# Mutating an antibody Fv against a bacterial acylphosphatase

The starting design is an antibody Fv that sits across the loops and a neighbouring helix of acylphosphatase from a candidate division Zixibacteria bacterium. Every structure and effect on binding here is a computed estimate, and none has been measured.

Target sequence: MSSVGAELKIEGFVQGVGYRYFCLNRARNLGLKGWVKNNPDSSVSVLAEGDRGAIESLIAELKAGPSSAVINNVTIKWLKISGQFSDFKVTF

Starting design: VH: QVQLQESGPGLVKPSETLSLTCTVSGGFTHDYVWSWIRQPPGKGLEWIGYILYSGKTNYNPSLKSRVTISVDTSKKQFSLKLSSVTAADTAVYYCARTDDGLPGGALDIWGQGTMVTVSS VL: QSALTQPASVSGSPGQSITISCTGTSSDVRNFDYVSWYQQHPGKAPKFMIYDVSKRPSGVSNRFSGSKSGNTASLTISGLQAEDEADYYCSSFGSGFTIAFGGGTKLTVL

This is the structural model for those sequences.
Amino acid sequence: MSSVGAELKIEGFVQGVGYRYFCLNRARNLGLKGWVKNNPDSSVSVLAEGDRGAIESLIAELKAGPSSAVINNVTIKWLKISGQFSDFKVTF
Amino acid sequence: QVQLQESGPGLVKPSETLSLTCTVSGGFTHDYVWSWIRQPPGKGLEWIGYILYSGKTNYNPSLKSRVTISVDTSKKQFSLKLSSVTAADTAVYYCARTDDGLPGGALDIWGQGTMVTVSS
Amino acid sequence: QSALTQPASVSGSPGQSITISCTGTSSDVRNFDYVSWYQQHPGKAPKFMIYDVSKRPSGVSNRFSGSKSGNTASLTISGLQAEDEADYYCSSFGSGFTIAFGGGTKLTVL
């Protein structure tokens, strides 16, 4: 039972392919809190908080991505949990 | 509320370039994908291509050699240029938006469309 | 050929239910996960009716429902009304991150 945070940056062809919706569904199914957003540089950023094992599962799913996406790189920064989130949302 | 409006010449001569602009009233951000679609008279819808806020594009392979889509984020506009037109390019042209937080390229907001006729 | 196949026309009487099919016709159509449906009245722009197979955007009547079985998506219209007479298009991603439309189905209300 180790609750942590992670900040992810996903690079590739990851906008215009349903990636944020893919992330939202997986994160919610895993009980994670936080957000996912598109960045102006064509990458996607994710903040996830919750059980470390659940976050590791999310990272694995995001490296695969939806069939429409091409993932070139995933950068991971582990963080202390903030406790500020009550849900997982697409943000802007 | 978001509205899209197509503008440009309604008549284009064969072999010339069709040029259209879509003006967006409302949110114009990297959360959206901007598409052009056309519909020849009495026929179905054909997706031409889309552009992201970053300027990254993706085109219908059947048109790719003749299509350029560009974006002007400061004017909240994106544009279509289709080169070397023939009568087969006569169609109603629509611009449309995808909310990239929704799956699958769903086109949630459409312009009214503008008819472009290719005729000598 | 369109990567998505729809019947050219369907018809029904007021109050009945009708179903319009949309079938993927190529193995390179990406797993057919993201189906959307559009309604188009003559002379008008298409209207966003269904996304993600079965979800209705705000303001769309619950008489419109979507489903999928295998490589075939379906739009069902219950309690058919005269104003439902229109062309209906399905859409999904094709290969190379492209949007594909079906050929369209003309619905006639008799």
């Amino acid at each position: 039972m180790s609750s942590v945070g992670a900040e992810l940056k996903i690079e590739g062809f990851v906008q215009g392919v349903g990636y944020r919706y893919f992330c939202l569904n997986r994160a919610r199914n895993l009980g994670l809190k936080g957000w996912v957003k598109n960045n102006p540089d064509s990458s996607v950023s994710v903040l996830a908080e919750g059980d470390r094992g659940a976050i590791e599962s999310l990272i694995a799913e995001l490296k695969a991505g939806p069939s429409s996406a091409v993932i070139n790189n995933v950068t991971i920064k582990w963080l202390k949990i903030s406790g500020q989130f009550s849900d997982f949302k697409v943000t802007f | 509320q978001v509205q899209l409006q197509e503008s440009g010449p309604g008549l284009v001569k064969p072999s010339e370039t069709l040029s259209l602009t879509c003006t967006v009233s409302g949110g114009f951000t990297h959360d959206y994908v901007w598409s052009w679609i056309r519909q020849p008279p009495g026929k179905g819808l054909e997706w031409i291509g889309y552009i992201l806020y970053s300027g990254k594009t993706n085109y219908n392979p059947s048109l790719k050699s003749r299509v350029t889509i560009s974006v002007d984020t400061s004017k909240k506009q994106f544009s279509l240029k289709l080169s070397s037109v023939t009568a087969a390019d006569t169609a109603v042209y629509y611009c449309a938006r995808t909310d990239d937080g929704l799956p699958g390229g769903a086109l949630d907001i459409w312009g009214q469309g503008t008819m472009v006729t290719v005729s000598s | 050929q369109s990567a998505l196949t729809q019947p050219a026309s369907v018809s029904g009487s007021p109050g009945q239910s009708i179903t319009i099919s949309c079938t993927g016709t190529s193995s390179d159509v990406r797993n057919f996960d993201y189906v959307s449906w559009y309604q188009q009245h003559p002379g008008k722009a298409p209207k966003f009716m269904i996304y993600d197979v079965s979800k209705r955007p705000s303001g769309v009547s619950n008489r419109f429902s979507g489903s999928k079985s295998g490589n075939t998506a379906s739009l069902t219209i219950s309690g058919l009304q005269a104003e439902d007479e229109a062309d209906y298009y399905c859409s999904s991603f094709g290969s190379g991150f492209t949007i594909a439309f079906g050929g369209g189905t003309k619905l006639t209300v008799l």

Residues are numbered sequentially along each chain, not by an antibody numbering scheme. At the centre, heavy-chain Asp100 hydrogen-bonds to the backbone of target Gly16 and to target Asn38. Heavy-chain Asp31 forms a salt bridge with target Arg20, and heavy-chain His30 lies along target Asn38 to Pro40. Light-chain Phe97 rests against a patch that includes target Phe13 and Val17, while light-chain Asp52 and Lys55 hydrogen-bond to target Tyr21.

Each candidate is made from the best design so far, the incumbent, and compared with it.

Candidate 1. Q: Would you keep heavy-chain Val33Gln or drop it? A: Drop it; predicted binding suffers. This CDR-H1 valine only grazes target Gly16, and with glutamine the Fv cannot be placed reliably. A longer, polar side chain may fit poorly so close to the target's backbone, though there are no new contacts to check that against.

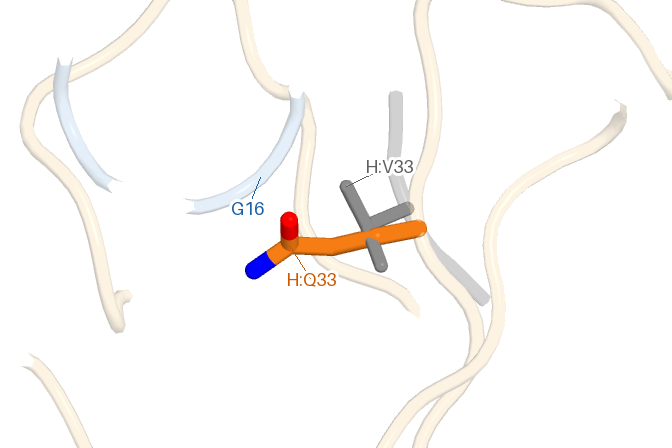
Heavy-chain Val33Gln beside target Gly16, with the old side chain in gray, the new one in orange and the target in blue. The close-ups each come from a single predicted structure, whose polar contacts are dashed; the text follows the consensus of the predictions, so the two can differ.

Candidate 2. Q: Does binding rise after light-chain Asp33Glu + Phe97Gly? A: Yes, it is predicted to rise, and this becomes the incumbent. Neither acid at position 33 in CDR-L1 holds a lasting contact here. In CDR-L3, Phe97 covers target Phe13, Val17 and Ser68 to Val70, whereas glycine just brushes Val17 and Ser68. Light-chain Phe93 gains contact with target Gly16, but heavy-chain Asp100 leaves target Gln15 and light-chain Asp52 loses its hydrogen bond to target Tyr21. Removing the ring may let the loop settle differently, but the contacts don't explain the gain, and neither mutation can claim it alone.

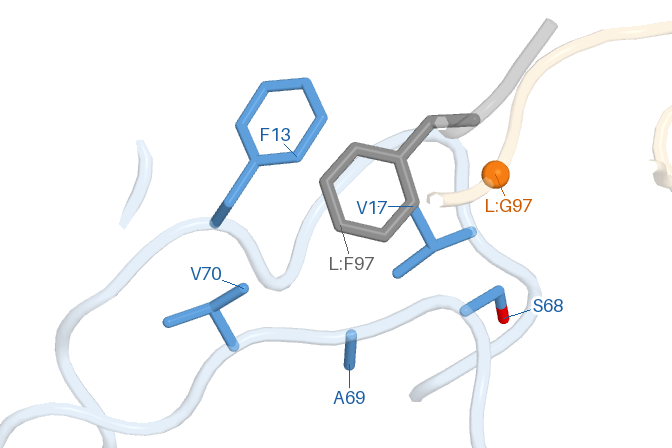
Light-chain Phe97Gly with target Phe13, Val17, Ser68, Ala69 and Val70.

Candidate 3. Q: Does heavy-chain His30Thr + Asp100Leu make the Fv bind better? A: No, it is predicted to bind far worse, and no trustworthy pose emerges. In the incumbent, His30 lies on target Asn38 to Pro40, and Asp100 in CDR-H3 hydrogen-bonds to target Gly16, Arg20 and Asn38. A leucine side chain cannot accept hydrogen bonds, which makes it the natural suspect, but the smaller threonine could share the blame.

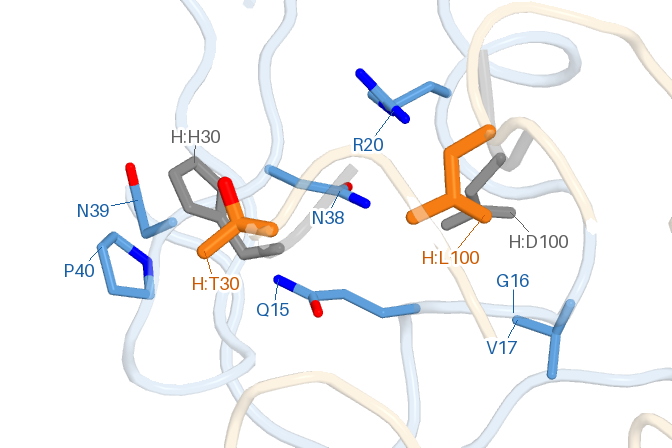
Heavy-chain His30Thr + Asp100Leu laid onto the earlier design's pose, with target Gln15 to Val17, Arg20 and Asn38 to Pro40.

Candidate 4. Q: Is light-chain Gly94Leu one to keep or to drop? A: Keep it; modelled binding improves. The CDR-L3 glycine has no stable contact, and leucine only skims target Ser68. Light-chain Tyr34 trades contact with target Tyr21 for a hydrogen bond to the backbone of target Gly18, and light-chain Asn31 loses its bond to target Ser67. The benefit may be indirect, since replacing glycine narrows the shapes a loop can take.

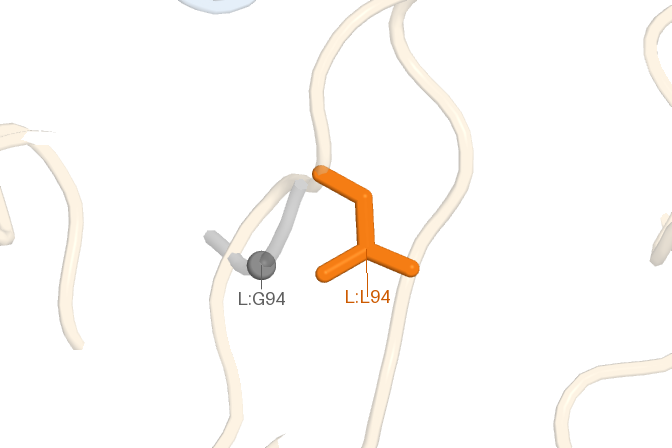
Light-chain Gly94Leu, with no target residue near enough to draw.

Candidate 5. Q: Does binding go up with heavy-chain His30Arg + light-chain Tyr34Gln? A: No, it falls in the prediction. Arginine keeps contact with target Pro40 but gives up histidine's hold on Asn38 and Asn39. Glutamine loses tyrosine's hydrogen bond to target Gly18 and its snug fit against Gly18 and Pro66. Heavy-chain Asp100 gains a salt bridge to target Arg20, while light-chain Phe93 comes off target Gly16. Both mutated sites lose contact, so either could be responsible.

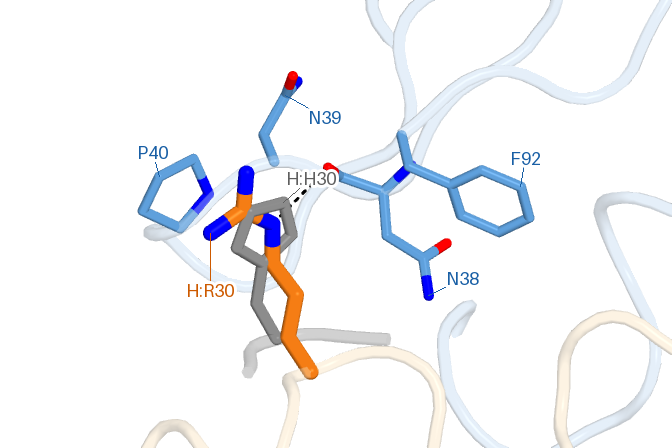
Heavy-chain His30Arg with target Asn38, Asn39, Pro40 and Phe92.

Candidate 6. Q: Quick question: does heavy-chain Leu102Met + light-chain Gly96Ile help? A: No, computed binding is worse. Methionine, like leucine, hardly reaches target Tyr21. Isoleucine settles against target Phe13 and Val70, where glycine only brushes Ser68 and Val70, but heavy-chain Asp100 loses its backbone hydrogen bond to target Arg20. A branched side chain might strain CDR-L3, although the two mutations are not separated here.

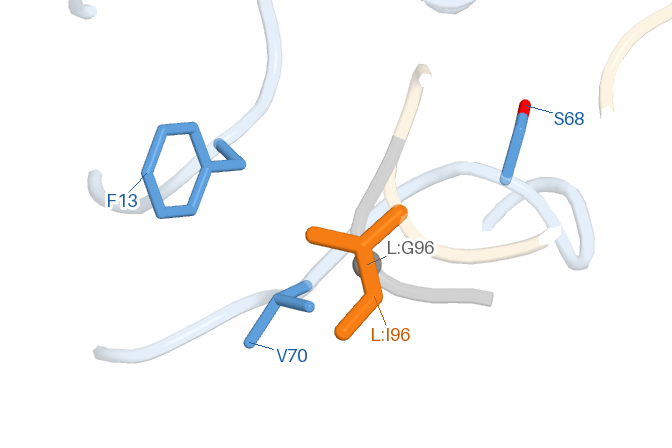
Light-chain Gly96Ile with target Phe13, Ser68 and Val70.

Candidate 7. Q: Would you keep or drop light-chain Ser95Lys? A: Either way; predicted binding hardly shifts, so the incumbent stays. Serine and lysine both make only glancing contact with target Ser67, which suggests that this CDR-L3 position has room for a long, charged side chain.

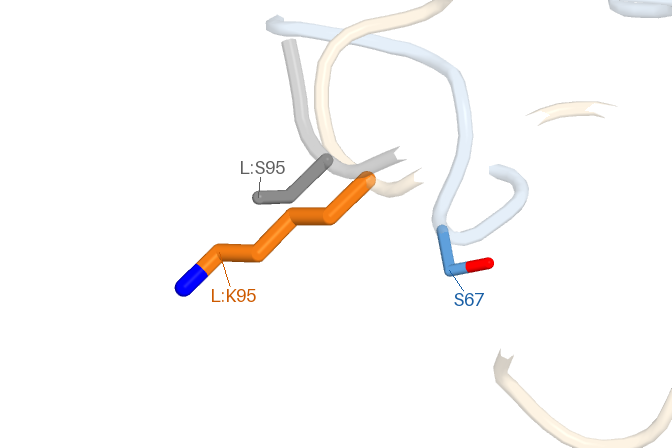
Light-chain Ser95Lys beside target Ser67.

Candidate 8. Q: Does binding rise after heavy-chain Ser54Asp? A: No, it stays about flat in the model, and serine remains. Both residues at this CDR-H2 site lie against target Asp41, and aspartate adds a hydrogen bond to target Ser42. Placing two acids side by side may cancel what that bond offers.

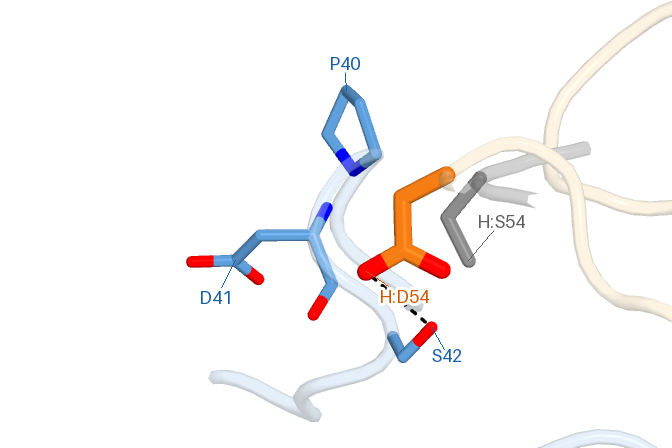
Heavy-chain Ser54Asp with target Pro40, Asp41 and Ser42.

Candidate 9. Q: Does heavy-chain Tyr50His make a better binder? A: No, expected binding stays about the same, and the incumbent holds. The CDR-H2 tyrosine lightly touches target Gln15 and Val17, and histidine does as little at target Gly16. Neither ring seems to contribute much here.

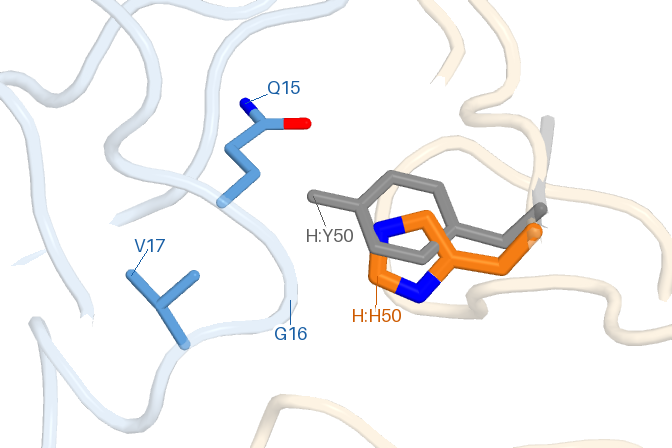
Heavy-chain Tyr50His with target Gln15, Gly16 and Val17.

Candidate 10. Q: Would you keep heavy-chain Leu52Arg + light-chain Lys55Val? A: Drop it; predicted binding suffers badly, and the Fv's placement becomes uncertain. In the incumbent, Leu52 in CDR-H2 presses against target Gln15, while Lys55 in CDR-L2 only grazes target Tyr21. Swapping a well-seated leucine for a long, charged arginine is a plausible cause, but neither mutation is tested alone.

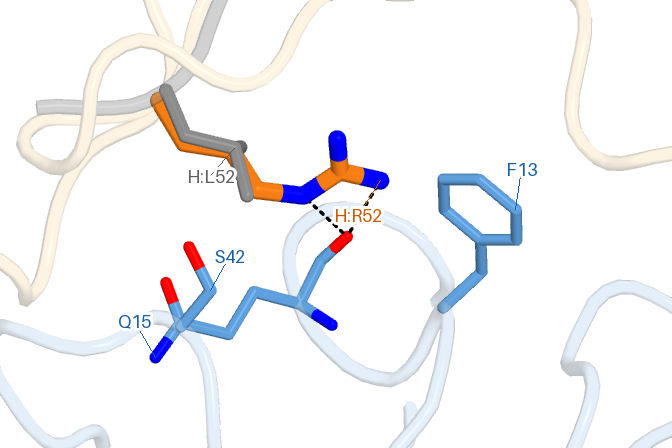
Heavy-chain Leu52Arg with target Phe13, Gln15 and Ser42.

Candidate 11. Q: Does binding increase after heavy-chain Tyr50Lys + light-chain Ser95Lys? A: Yes, computed binding rises, and both mutations carry forward. Where tyrosine only skims the target, Lys50 lies against target Phe13 and hydrogen-bonds to the backbone of target Gly16. Lys95 still just brushes target Ser67, though neighbouring light-chain Gly96 gains a backbone-to-backbone bond there. Ser95Lys alone changed little in this same incumbent, which points to Lys50 or the combination. Lysine's flexible reach probably finds a backbone carbonyl that tyrosine and histidine miss.

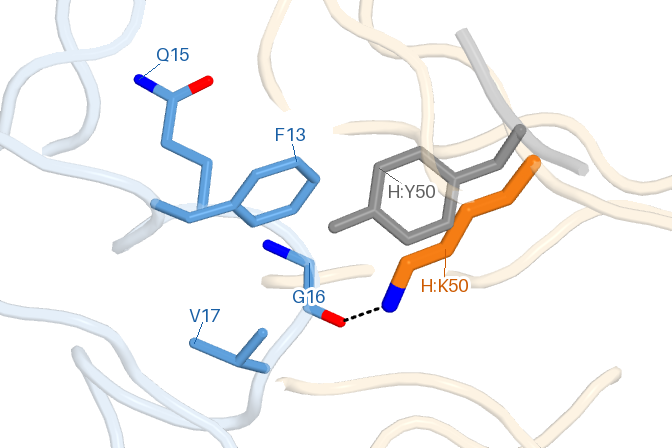
Heavy-chain Tyr50Lys with target Phe13, Gln15, Gly16 and Val17.

Candidate 12. Q: Does heavy-chain Pro103Leu make the Fv bind better? A: Yes, predicted binding goes up, giving a new incumbent. Leucine actually touches target Tyr21 less than proline does. Elsewhere, heavy-chain Val33 closes onto target Gly16, and heavy-chain Asp100 trades its backbone bond to target Arg20 for a hydrogen bond to the backbone of target Val17. Heavy-chain Asp31 swaps its salt bridge with that arginine for a backbone hydrogen bond, and heavy-chain Lys56 leaves target Ser42. Releasing proline's constraint may let CDR-H3 sit better.

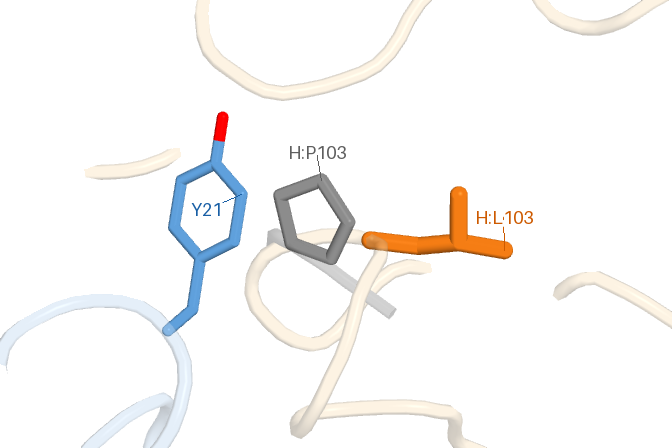
Heavy-chain Pro103Leu beside target Tyr21.

Candidate 13. Q: Keep light-chain Gly96Leu, or drop it? A: Either way; modelled binding barely moves, and glycine stays. Faint contact with target Ser67 and Ser68 becomes faint contact with Ser68 and Val70, and light-chain Arg30 loses a backbone hydrogen bond to target Ser67. As in the candidate carrying isoleucine here, extra bulk brings no evident benefit.

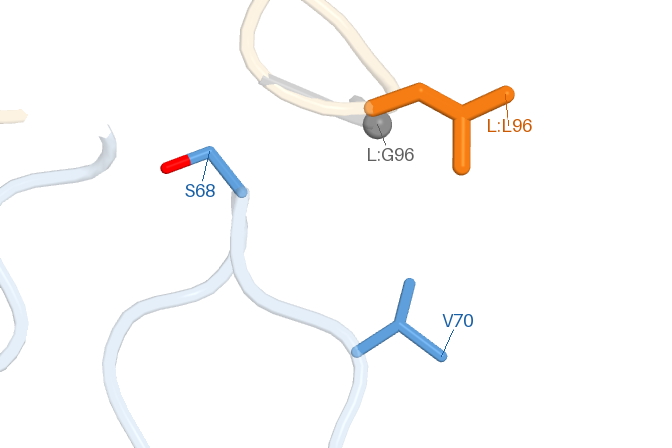
Light-chain Gly96Leu with target Ser68 and Val70.

Candidate 14. Q: Does binding rise after light-chain Tyr34Phe + Asp52Pro? A: Yes, it rises in the prediction, and the pair joins the incumbent. Phenylalanine keeps tyrosine's contact with target Gly18 and Tyr21 and adds Pro66. Aspartate both leans on and hydrogen-bonds to target Tyr21, whereas proline bonds to it through the backbone. Salt bridges form from heavy-chain Asp31 to target Arg20 and from light-chain Glu33 to target Arg26. Meanwhile heavy-chain His30 lets go of target Asn39, and heavy-chain Lys56 of target Gly12 and Phe13. Less polar neighbours may suit the target's Tyr21 ring, but the credit belongs to the pair.

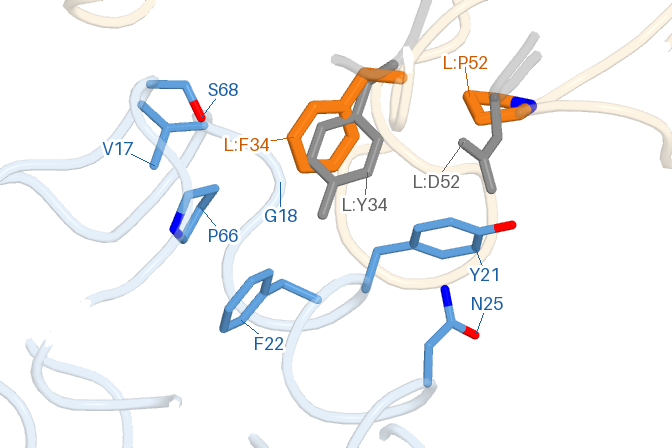
Light-chain Tyr34Phe + Asp52Pro among target residues including Gly18, Tyr21, Phe22 and Pro66.

Candidate 15. Q: Does heavy-chain His30Leu help the Fv bind? A: Yes, computed binding goes up, and the mutation is kept. Leucine preserves histidine's contact and backbone hydrogen bond with target Asn38 and also rests on target Pro40. Light-chain Lys95 settles against target Ser67 as well. A backbone bond needs no particular side chain, and a compact nonpolar one probably suits the proline ring.

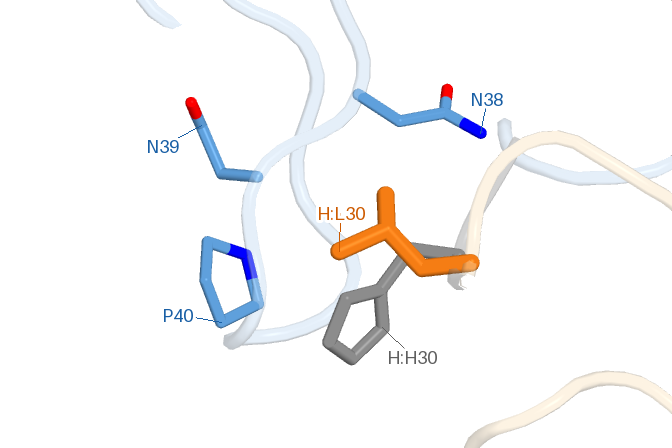
Heavy-chain His30Leu with target Asn38, Asn39 and Pro40.

Candidate 15 is the best design overall, predicted to bind far better than the start, with a confidently modelled interface. It carries heavy-chain His30Leu + Tyr50Lys + Pro103Leu and light-chain Asp33Glu + Tyr34Phe + Asp52Pro + Gly94Leu + Ser95Lys + Phe97Gly.

Final design: VH: QVQLQESGPGLVKPSETLSLTCTVSGGFTLDYVWSWIRQPPGKGLEWIGKILYSGKTNYNPSLKSRVTISVDTSKKQFSLKLSSVTAADTAVYYCARTDDGLLGGALDIWGQGTMVTVSS VL: QSALTQPASVSGSPGQSITISCTGTSSDVRNFEFVSWYQQHPGKAPKFMIYPVSKRPSGVSNRFSGSKSGNTASLTISGLQAEDEADYYCSSFLKGGTIAFGGGTKLTVL

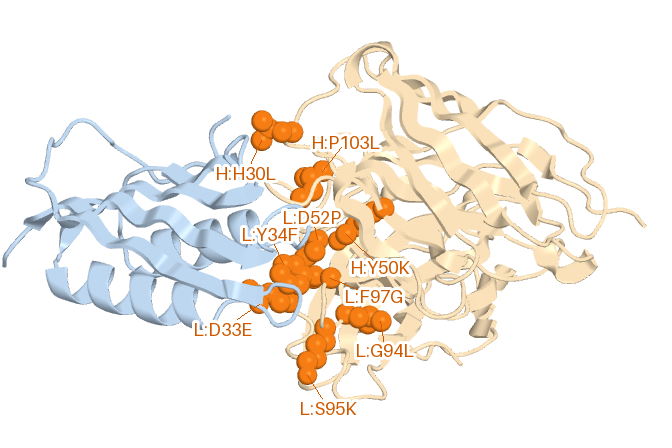
The whole final complex, with the target in pale blue, the binder in pale orange and the side chains that differ from the start as orange spheres.

So what does this target want? The predictions favor polar partners for the backbone of its Gly16 to Gly18 loop, supplied by aspartate at heavy-chain 100 and lysine at heavy-chain 50. They also favor acids facing its helix, with heavy-chain Asp31 and Asp100 at target Arg20, and light-chain Glu33 at target Arg26.

Around that centre, the favored side chains are mostly nonpolar. Heavy-chain Leu30, Val33 and Leu52 meet target Pro40, Gly16 and Gln15 respectively, and heavy-chain Leu102 meets target Val90 and Phe92. Light-chain Phe34 and Phe93 lay aromatic rings against the target's central loop. Glycine suffices at light-chain 96 and 97, which bond backbone to backbone with target Ser67 and Ser68. Leucines at light-chain 94 and heavy-chain 103 seem to help through loop shape.

The predictions argue against glutamine at heavy-chain 33. Less firmly, because these mutations come in pairs, they warn against removing the acid at heavy-chain 100, putting arginine at heavy-chain 30 or 52, losing the ring at light-chain 34, or placing isoleucine at light-chain 96.